Side-chain replacements in a minibinder for chorismate dehydratase

A helical glutamate, with a proline and several aromatic side chains nearby, marks this site on chorismate dehydratase from Chitinophagaceae. A 65-residue minibinder faces it with a helix and two strands. All structures and binding effects here are computed rather than measured, and may be mistaken.

Target sequence: MKKIKVAAVSYLNTKPLLYGIKKDAALMQQMELLEDFPSKIGKMLVDDEVDVGLIPVAYISQLKEWHIISDYGIGSVGPVETVCLFSDVPVEQIDKVLLDYQSFSSVNLCKVLLKNYWKKEVVYEQASENYINEIGGTTAGVIIGDRVFEQKSVAQPKKFIYDLAEEWTYFTELPFLMAAWISNKELPKDFVEKFNAANKVGLENIDAVIAENPYSIYDLHTYFTQNIDYIIDENKLKAMDLFLKYMSEL

Starting binder: MKVEIEIGENYIKIEYSDVTDEEVKKVHREGYKLAKKIKPDKLKADAYLNDDGTYDIIFTYYFKQ

Structure prediction before any mutation:
């Protein structure tokens, strides 16, 4: 019997969702799980190399058929803390924004906000290998991940730091849905129900998830329970639809 | 900070004077969110650095006649 091929990003914020999946022996007999880089998983979904991916929702724009197969994903209401535009000057004075184009989500969110919210025309440039040192004057840059915390803690942090998910919420009055479980085809209803239930288990057992994934940089309990909102409700679906619409208009 | 509002025939202009670095984000949210609400035909937003290190931030919302 052919197993359902499931791929997930192996990020810290996915650990609560994967916890229950990896511990469900019956579910694991029906599927193959691989963990990989977000852009690679998105490409595998487009090329039909996997059946399900936990991917940034921005990659949905590249799929002809897609289904969200879980009530649980990765989102935020307000700040997410790990996707920020850094600048020496107010947004009105920015001439250039450095972006890492391999981070498809941050590129599109930044462009959507500059076009539709701030209504500011800038030059976008692919970030070099050490682009953080190039942020200054009227050149801003998007920094993602742990490097956000590092750059906030330097002796002279940038004067203006915009959390892009927070700015999205001020712009739209909606949450932001960053990633979801996306299938490129219809799947068996039994599998989807079991898969969805397994995603919930880690969210109900956050202390156990933290114990299995020690991380000393900042408070994981706060990160998993306050910064990330794992529930895909109606407002997150509206937010995703609006984000995809703005992306199509770039 | 001080806020002045000027209303003309085809525009609304809001000037925020003496905005500190810490206040800039709040001012941006008020000015850019208002644009979404009133739906001008064009938004012009400017920031000017003052000698004391504060900013004057000006939003001008234009409407077609």
């Amino acid at each position: 019997m052919k197993k359902i091929k499931v791929a997930a990003v192996s990020y810290l914020n996915t650990k609560p969702l994967l916890y229950g999946i990896k511990k469900d022996a019956a579910l694991m007999q029906q599927m193959e799980l691989l963990e990989d880089f977000p852009s690679k998983i998105g490409k595998m979904l487009v090329d039909d190399e996997v059946d399900v991916g936990l991917i940034p929702v921005a990659y949905i724009s590249q799929l002809k058929e897609w289904h969200i197969i879980s009530d649980y994903g990765i989102g935020s209401v307000g700040p997410v803390e790990t996707v920020c535009l850094f600048s020496d000057v107010p947004v009105e004075q920015i001439d250039k924004v450095l972006l890492d184009y391999q981070s498809f989500s941050s590129v599109n969110l930044c462009k959507v906000l500059l076009k539709n919210y701030w209504k500011k025309e800038v030059v976008y440039e692919q970030a070099s290998e050490n682009y953080i040192n190039e942020i200054g004057g009227t050149t801003a840059g998007v920094i993602i991940g742990d490097r956000v915390f590092e750059q906030k803690s330097v002796a002279q942090p940038k004067k203006f730091i915009y959390d892009l998910a927070e700015e999205w919420t001020y712009f739209t009055e909606l949450p932001f849905l960053m990633a979801a479980w996306i299938s490129n085809k219809e799947l068996p209803k039994d599998f989807v129900e079991k898969f969805n239930a397994a995603n919930k288990v880690g969210l109900e057992n956050i202390d156990a998830v933290i114990a299995e994934n020690p991380y000393s940089i900042y408070d994981l309990h706060t990160y998993f329970t306050q910064n990330i909102d794992y529930i895909i409700d109606e407002n997150k679906l509206k937010a995703m639809d609006l984000f995809l619409k703005y992306m199509s208009e770039l | 900070m001080k806020v002045e509002i000027e209303i003309g025939e085809n525009y609304i202009k809001i000037e925020y004077s003496d905005v500190t670095d810490e206040e800039v984000k709040k001012v941006h949210r008020e000015g850019y969110k208002l644009a979404k609400k009133i739906k001008p035909d064009k938004l012009k937003a400017d920031a000017y650095l003052n000698d004391d290190g504060t900013y004057d931030i000006i939003f001008t919302y234009y409407f077609k006649q």

That glutamate is the target's E92, which hydrogen-bonds to H28 and Y32 on the binder's helix. Below, residues numbered up to 65 belong to the binder, and higher numbers to the target. Each round makes replacements in the baseline, the best design so far, and is judged against it.

Round 1. Is Y55S expected to enhance affinity, reduce it or leave it unchanged?

Prediction: Strongly affinity-reducing. On strand 4, Y55 rests against the target's P90 and F160 and hydrogen-bonds to K159. Serine hardly reaches either ring. The binder's L49 picks up contact with both, but apparently cannot make up for the missing tyrosine. The starting design remains the baseline.

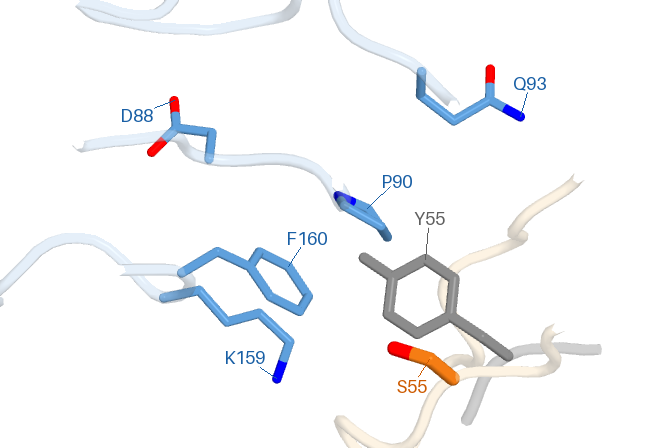
Y55S near target P90, K159 and F160, with the old side chain gray, the new one orange and target residues blue. In every panel, a dashed line is a polar contact in that particular model; the text follows the consensus of the predictions, so the two can differ.

Round 2. Would ordering R29K give me a better binder than I have now?

Prediction: Yes, a better binder. On the helix, R29 forms salt bridges with the target's E166 and E167 and lies against Y170. Lysine keeps only the Y170 contact, but K25 trades its bond to the I161 backbone for a bridge to E166, and K33 reaches Y170. This rearrangement may outweigh the lost bridges. R29K joins the baseline.

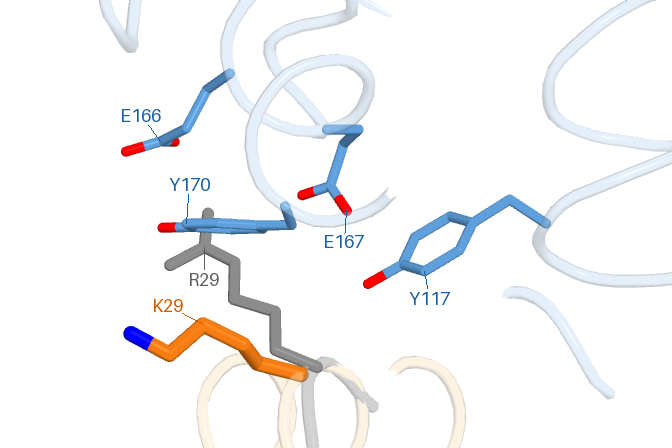
R29K beside target E166, E167 and Y170.

Round 3. Is the variant with D21Q, Y32L and D46N predicted to bind more strongly?

Prediction: No, it appears to bind far more weakly. In the baseline, D21 on the helix pairs with the target's K159, and Y32 bonds to E92 while nestling against V91, Y117 and W118. D46 on strand 3 only grazes E92. The variant has no reliable modelled placement; losing the D21 charge or the Y32 ring could explain that. The baseline stands.

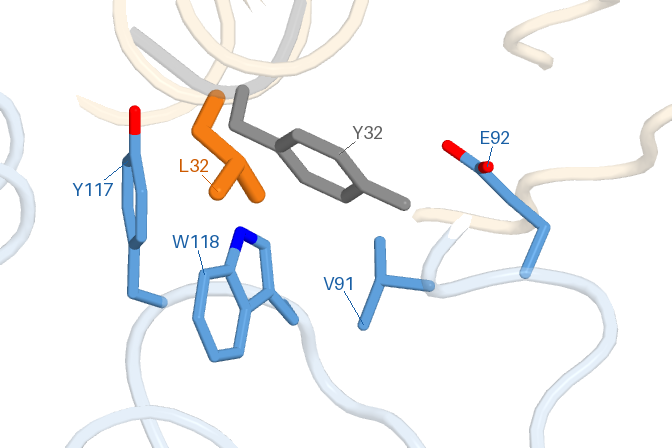
Y32L, laid onto the earlier design's pose, with target V91, E92, Y117 and W118.

Round 4. How would you classify the effect of K36E, L43F and Y55T on affinity?

Prediction: Affinity-reducing. On the helix, K36 bonds to the target backbone at F171 and T172, whereas glutamate bridges to K119 and touches F171. Position 43 on strand 3 meets K119 with either side chain. Threonine at 55 largely gives up P90 and F160, echoing round 1, though its share of the loss is not isolated. None of these is kept.

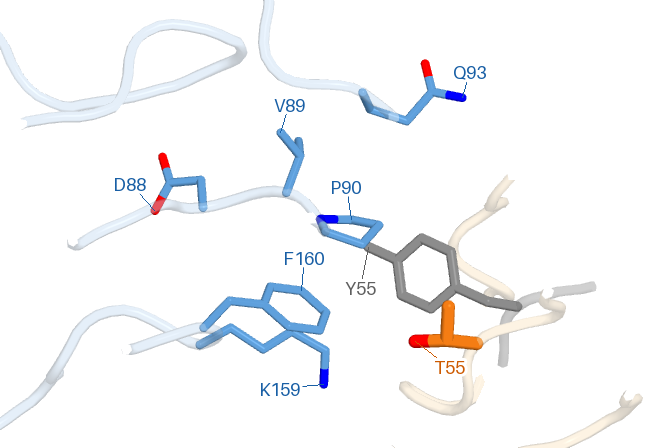
Y55T near target P90, K159 and F160.

Round 5. Would ordering Y32R give me a better binder?

Prediction: No, a much worse binder. Tyrosine offers a ring to the target's V91, Y117 and W118 and a hydrogen bond to E92. Arginine might seem a natural partner for that glutamate, yet no dependable complex emerges. Opposite charge is probably a poor substitute for the ring's shape. The baseline keeps Y32.

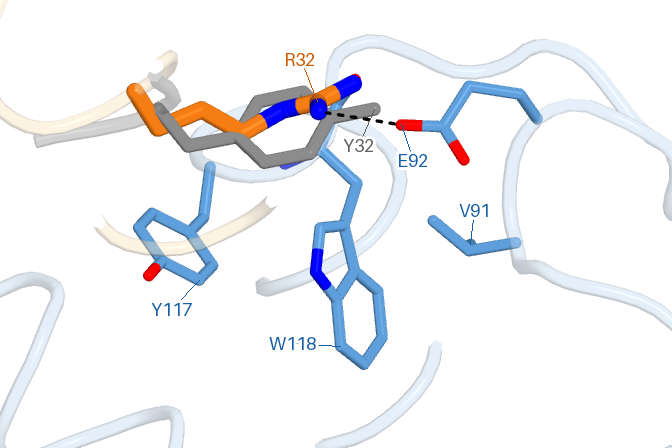
Y32R among target V91, E92, Y117 and W118.

Round 6. Is D21E predicted to bind the target more strongly?

Prediction: No, it appears to bind more weakly. Both acids form a salt bridge with the target's K159, but the longer glutamate loses aspartate's contact with F160. Elsewhere, H28 gains a bond to Y162 and K33 leaves Y170. Since the charge is unchanged, side-chain length seems to matter. D21 stays.

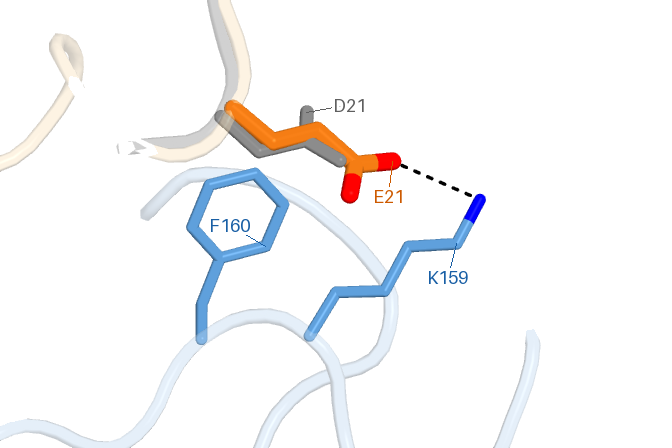
D21E beside target K159 and F160.

Round 7. Is the combination of K25W, A47W and Y55I affinity-enhancing, affinity-reducing or neutral?

Prediction: Strongly affinity-reducing. The baseline's K25 bridges from the helix to the target's E166, A47 on strand 3 fits against E92 and Q93, and Y55 covers P90 and F160. The variant cannot be placed with confidence. Bulky tryptophans may crowd the interface while isoleucine leaves a gap, but these effects cannot be separated. The baseline is unchanged.

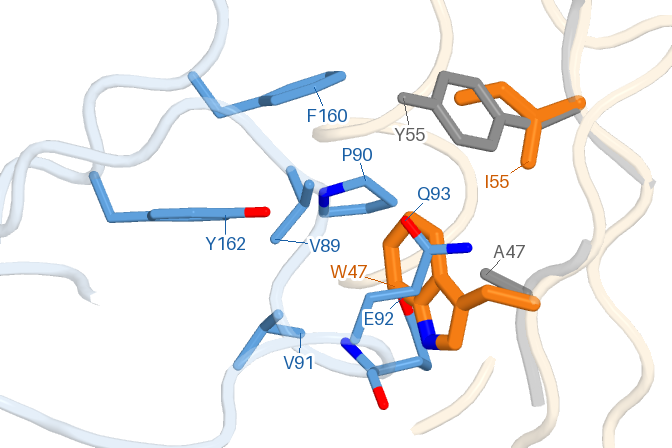
A47W and Y55I, laid onto the earlier design's pose, with target P90, E92, Q93 and F160.

Round 8. Would I get a better binder by ordering H28R with A47T?

Prediction: No, a much worse binder. H28 sits among the target's P90, V91, E92 and Y162, and A47 makes a backbone hydrogen bond to Q93. The variant's binding geometry is uncertain. A long arginine or a branched threonine could each be hard to fit in such close quarters. Neither is carried forward.

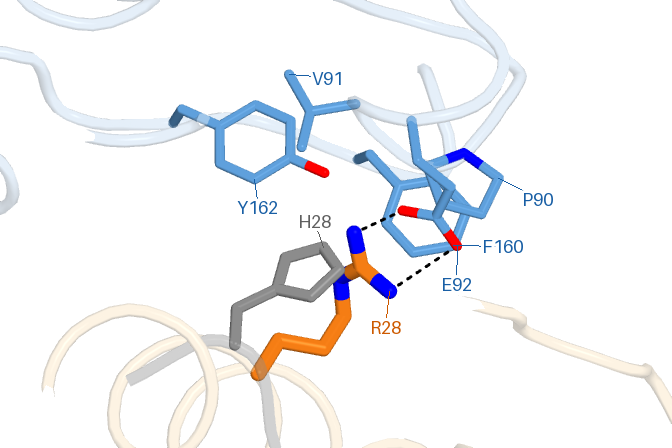
H28R among target P90, V91, E92 and Y162.

Round 9. Are Y32E, A45E and Y55F together predicted to strengthen binding?

Prediction: No, binding appears far weaker. Y32 bonds to the target's E92 and A45 on strand 3 just brushes it, so glutamates here could be repelled. Phenylalanine at 55 retains a ring like the one that meets P90 and F160. With no trustworthy model of the complex, its own effect remains unknown. The baseline holds.

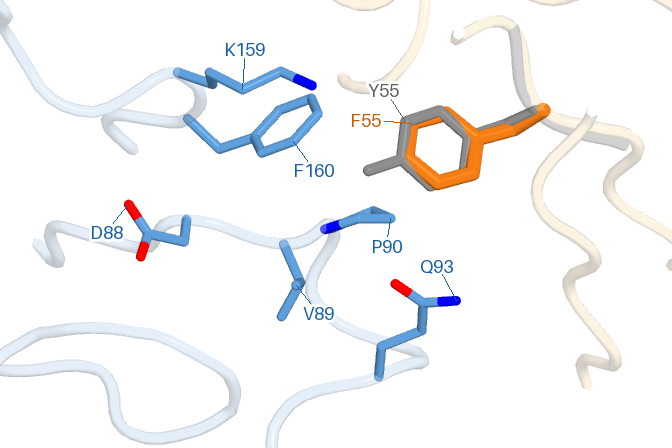
Y55F, laid onto the earlier design's pose, with target P90, K159 and F160.

Round 10. Do K36Q, A47V and L49F together enhance affinity, reduce it or leave it alone?

Prediction: They reduce it. Position 36 exchanges hydrogen bonds to the target backbone for contact with Y117 and F171. Valine at 47 keeps alanine's interactions and adds P90, while position 49, also on strand 3, loses a marginal touch on Q93. The contacts do not clearly explain the decline. All three are dropped.

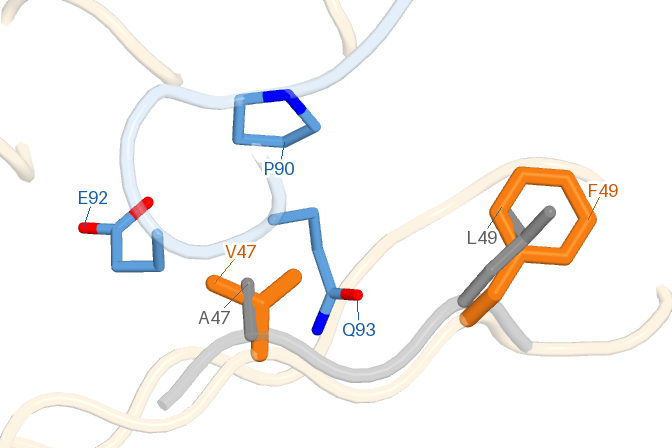
A47V and L49F near target P90, E92 and Q93.

Round 11. Would ordering D21Y with Y55L improve on my current binder?

Prediction: No, it gives a much worse binder. Tyrosine at 21 still meets the target's K159 and F160, but a hydrogen bond to the K159 backbone replaces the salt bridge. Leucine at 55 still touches P90 and F160. Merely keeping contact seems insufficient when a charge pair and the ring at 55 both disappear. The baseline remains.

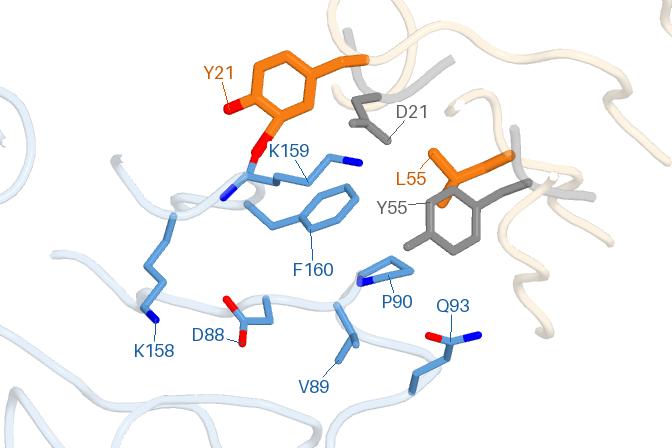
Y55L and D21Y beside target P90, K159 and F160.

Round 12. Is the variant with Y55T and F59D predicted to bind more tightly?

Prediction: No, it appears to bind far more weakly. Threonine removes the ring that lies on the target's P90 and F160. F59, also on strand 4, scarcely reaches E92, but aspartate there might repel that glutamate or disturb the binder's fold. No convincing bound arrangement is found, and neither replacement is kept.

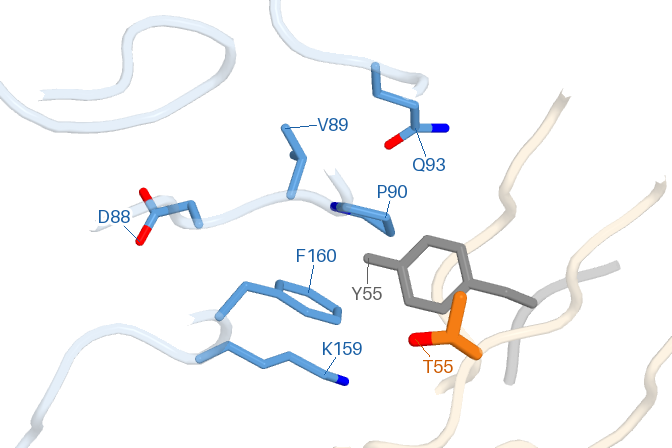
Y55T with target P90, Q93, K159 and F160.

Round 13. Should Y32H be classed as affinity-enhancing, affinity-reducing or neutral?

Prediction: Strongly affinity-reducing. Histidine is aromatic and can form hydrogen bonds, yet this variant finds no reliable position on the target. Its smaller, more polar ring probably cannot reach E92 while covering Y117 and W118 as tyrosine does. Y32 stays in the baseline.

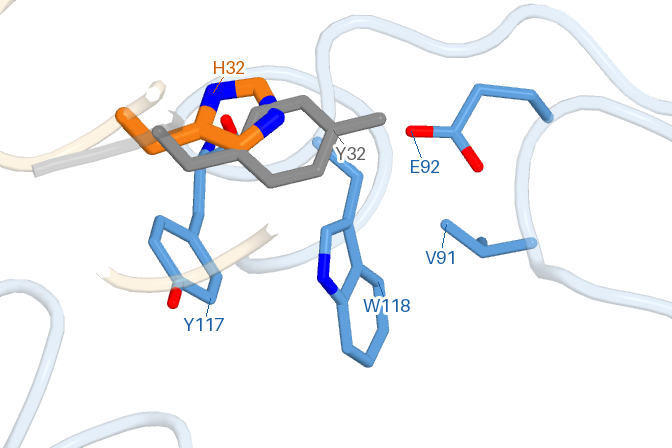
Y32H among target V91, E92, Y117 and W118.

Round 14. Would ordering H28Q with T60I give me a better binder?

Prediction: Yes, a better binder. Glutamine gives up histidine's contacts with the target's P90 and V91, but keeps the hydrogen bond to E92 and adds one to Y162. Nearby, V24 reaches P90, and K25 returns from E166 to the I161 backbone. Position 60 on strand 4 has no lasting target contact either way, so H28Q is the likelier cause, though it is not tested alone. Both join the baseline.

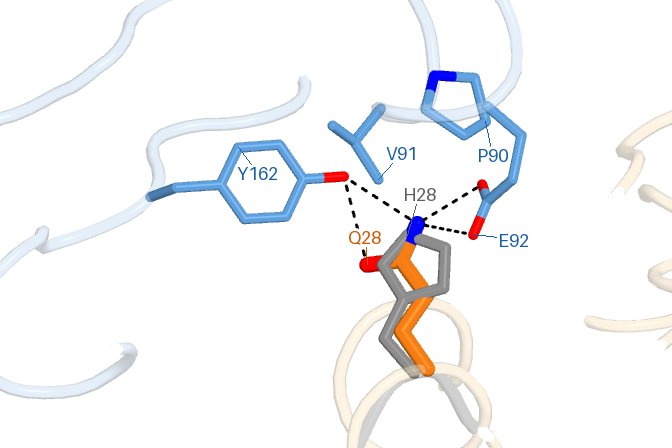
H28Q among target P90, V91, E92 and Y162.

Round 15. Is the variant with Y32L, K33R and Y48A predicted to bind more strongly?

Prediction: No, it appears to bind far more weakly. Leucine at 32 keeps contact with the target's Y117 but loses W118 and the bond to E92. Position 33 on the helix and position 48 on strand 3 have little contact before or after, so suspicion falls on Y32L. The baseline is unchanged.

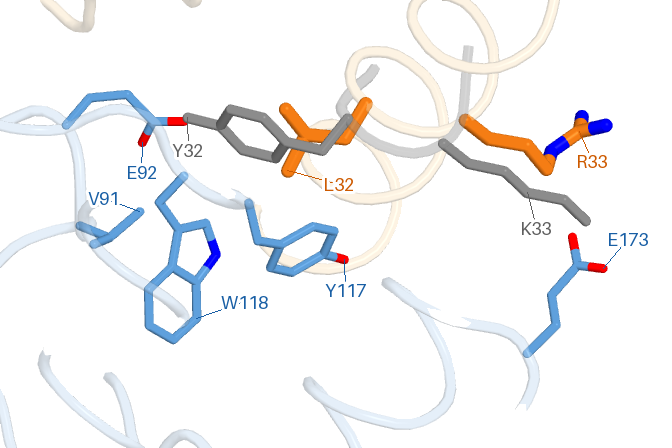
Y32L and K33R near target E92, Y117, W118 and E173.

Round 16. How would you classify the effect of V24T with Y55M on affinity?

Prediction: Strongly affinity-reducing. V24 on the helix presses against the target's P90 and F160, whereas the more polar threonine only skims F160. Methionine at 55 touches both but lacks tyrosine's ring and its hydrogen bond to K159. Either could weaken the fit to this nonpolar patch. Neither is retained.

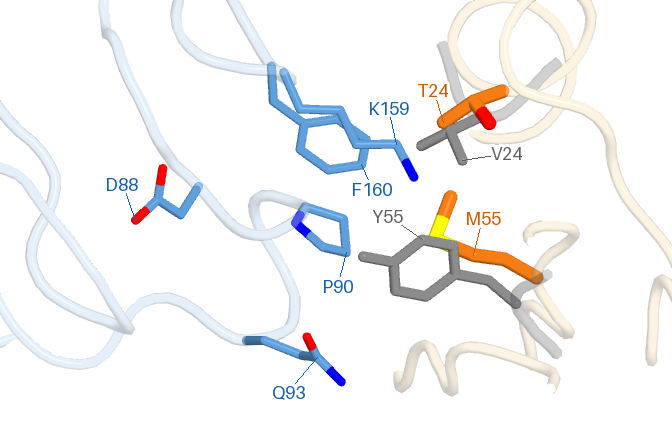
Y55M and V24T beside target P90, K159 and F160.

Round 17. Would ordering K29R, D46E and I60T together give me a better binder?

Prediction: Yes, a better binder. Arginine keeps lysine's contact with the target's Y170 and restores the salt bridges to E166 and E167, while K36 gains contact with F171. Position 46 still only grazes E92, and 60 stays off the interface. The bridges are a plausible cause, but lysine fares better in round 2, so any advantage of arginine may depend on neighbours such as Q28. All three are carried forward.

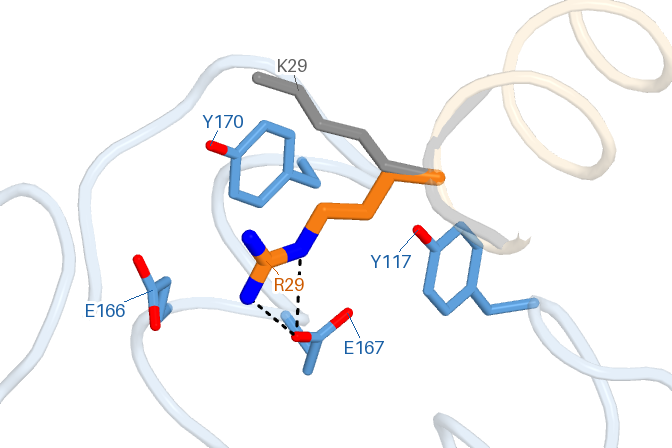
K29R beside target E166, E167 and Y170.

The design from round 17 is the best overall: MKVEIEIGENYIKIEYSDVTDEEVKKVQREGYKLAKKIKPDKLKAEAYLNDDGTYDIIFTYYFKQ

It differs from the start only by H28Q and D46E, yet is predicted to bind far better, with a confidently modelled interface.

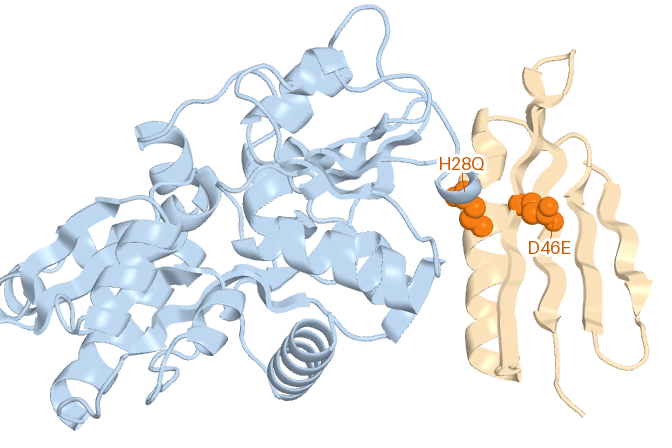
The whole final complex, with the target pale blue, the binder pale orange and the H28Q and D46E side chains as orange spheres.

Against this target, the predictions favor tyrosine at binder position 32, spanning the target's E92, Y117 and W118, and tyrosine at 55, sharing P90 and F160 with a nonpolar V24. They favor a design with glutamine at 28 to hydrogen-bond with E92 and Y162, a short acid at 21 for K159, and a small residue at 47 beside Q93. Position 29 suits a basic side chain near E166, E167 and Y170, with arginine accompanying Q28 in the best design.

The predictions argue against arginine or histidine at 32, serine at 55 and a longer acid at 21. Less certainly, because the evidence comes from combined replacements, they also disfavor other substitutes for either tyrosine, extra bulk at 47, arginine at 28, a polar residue at 24 and new negative charges near E92.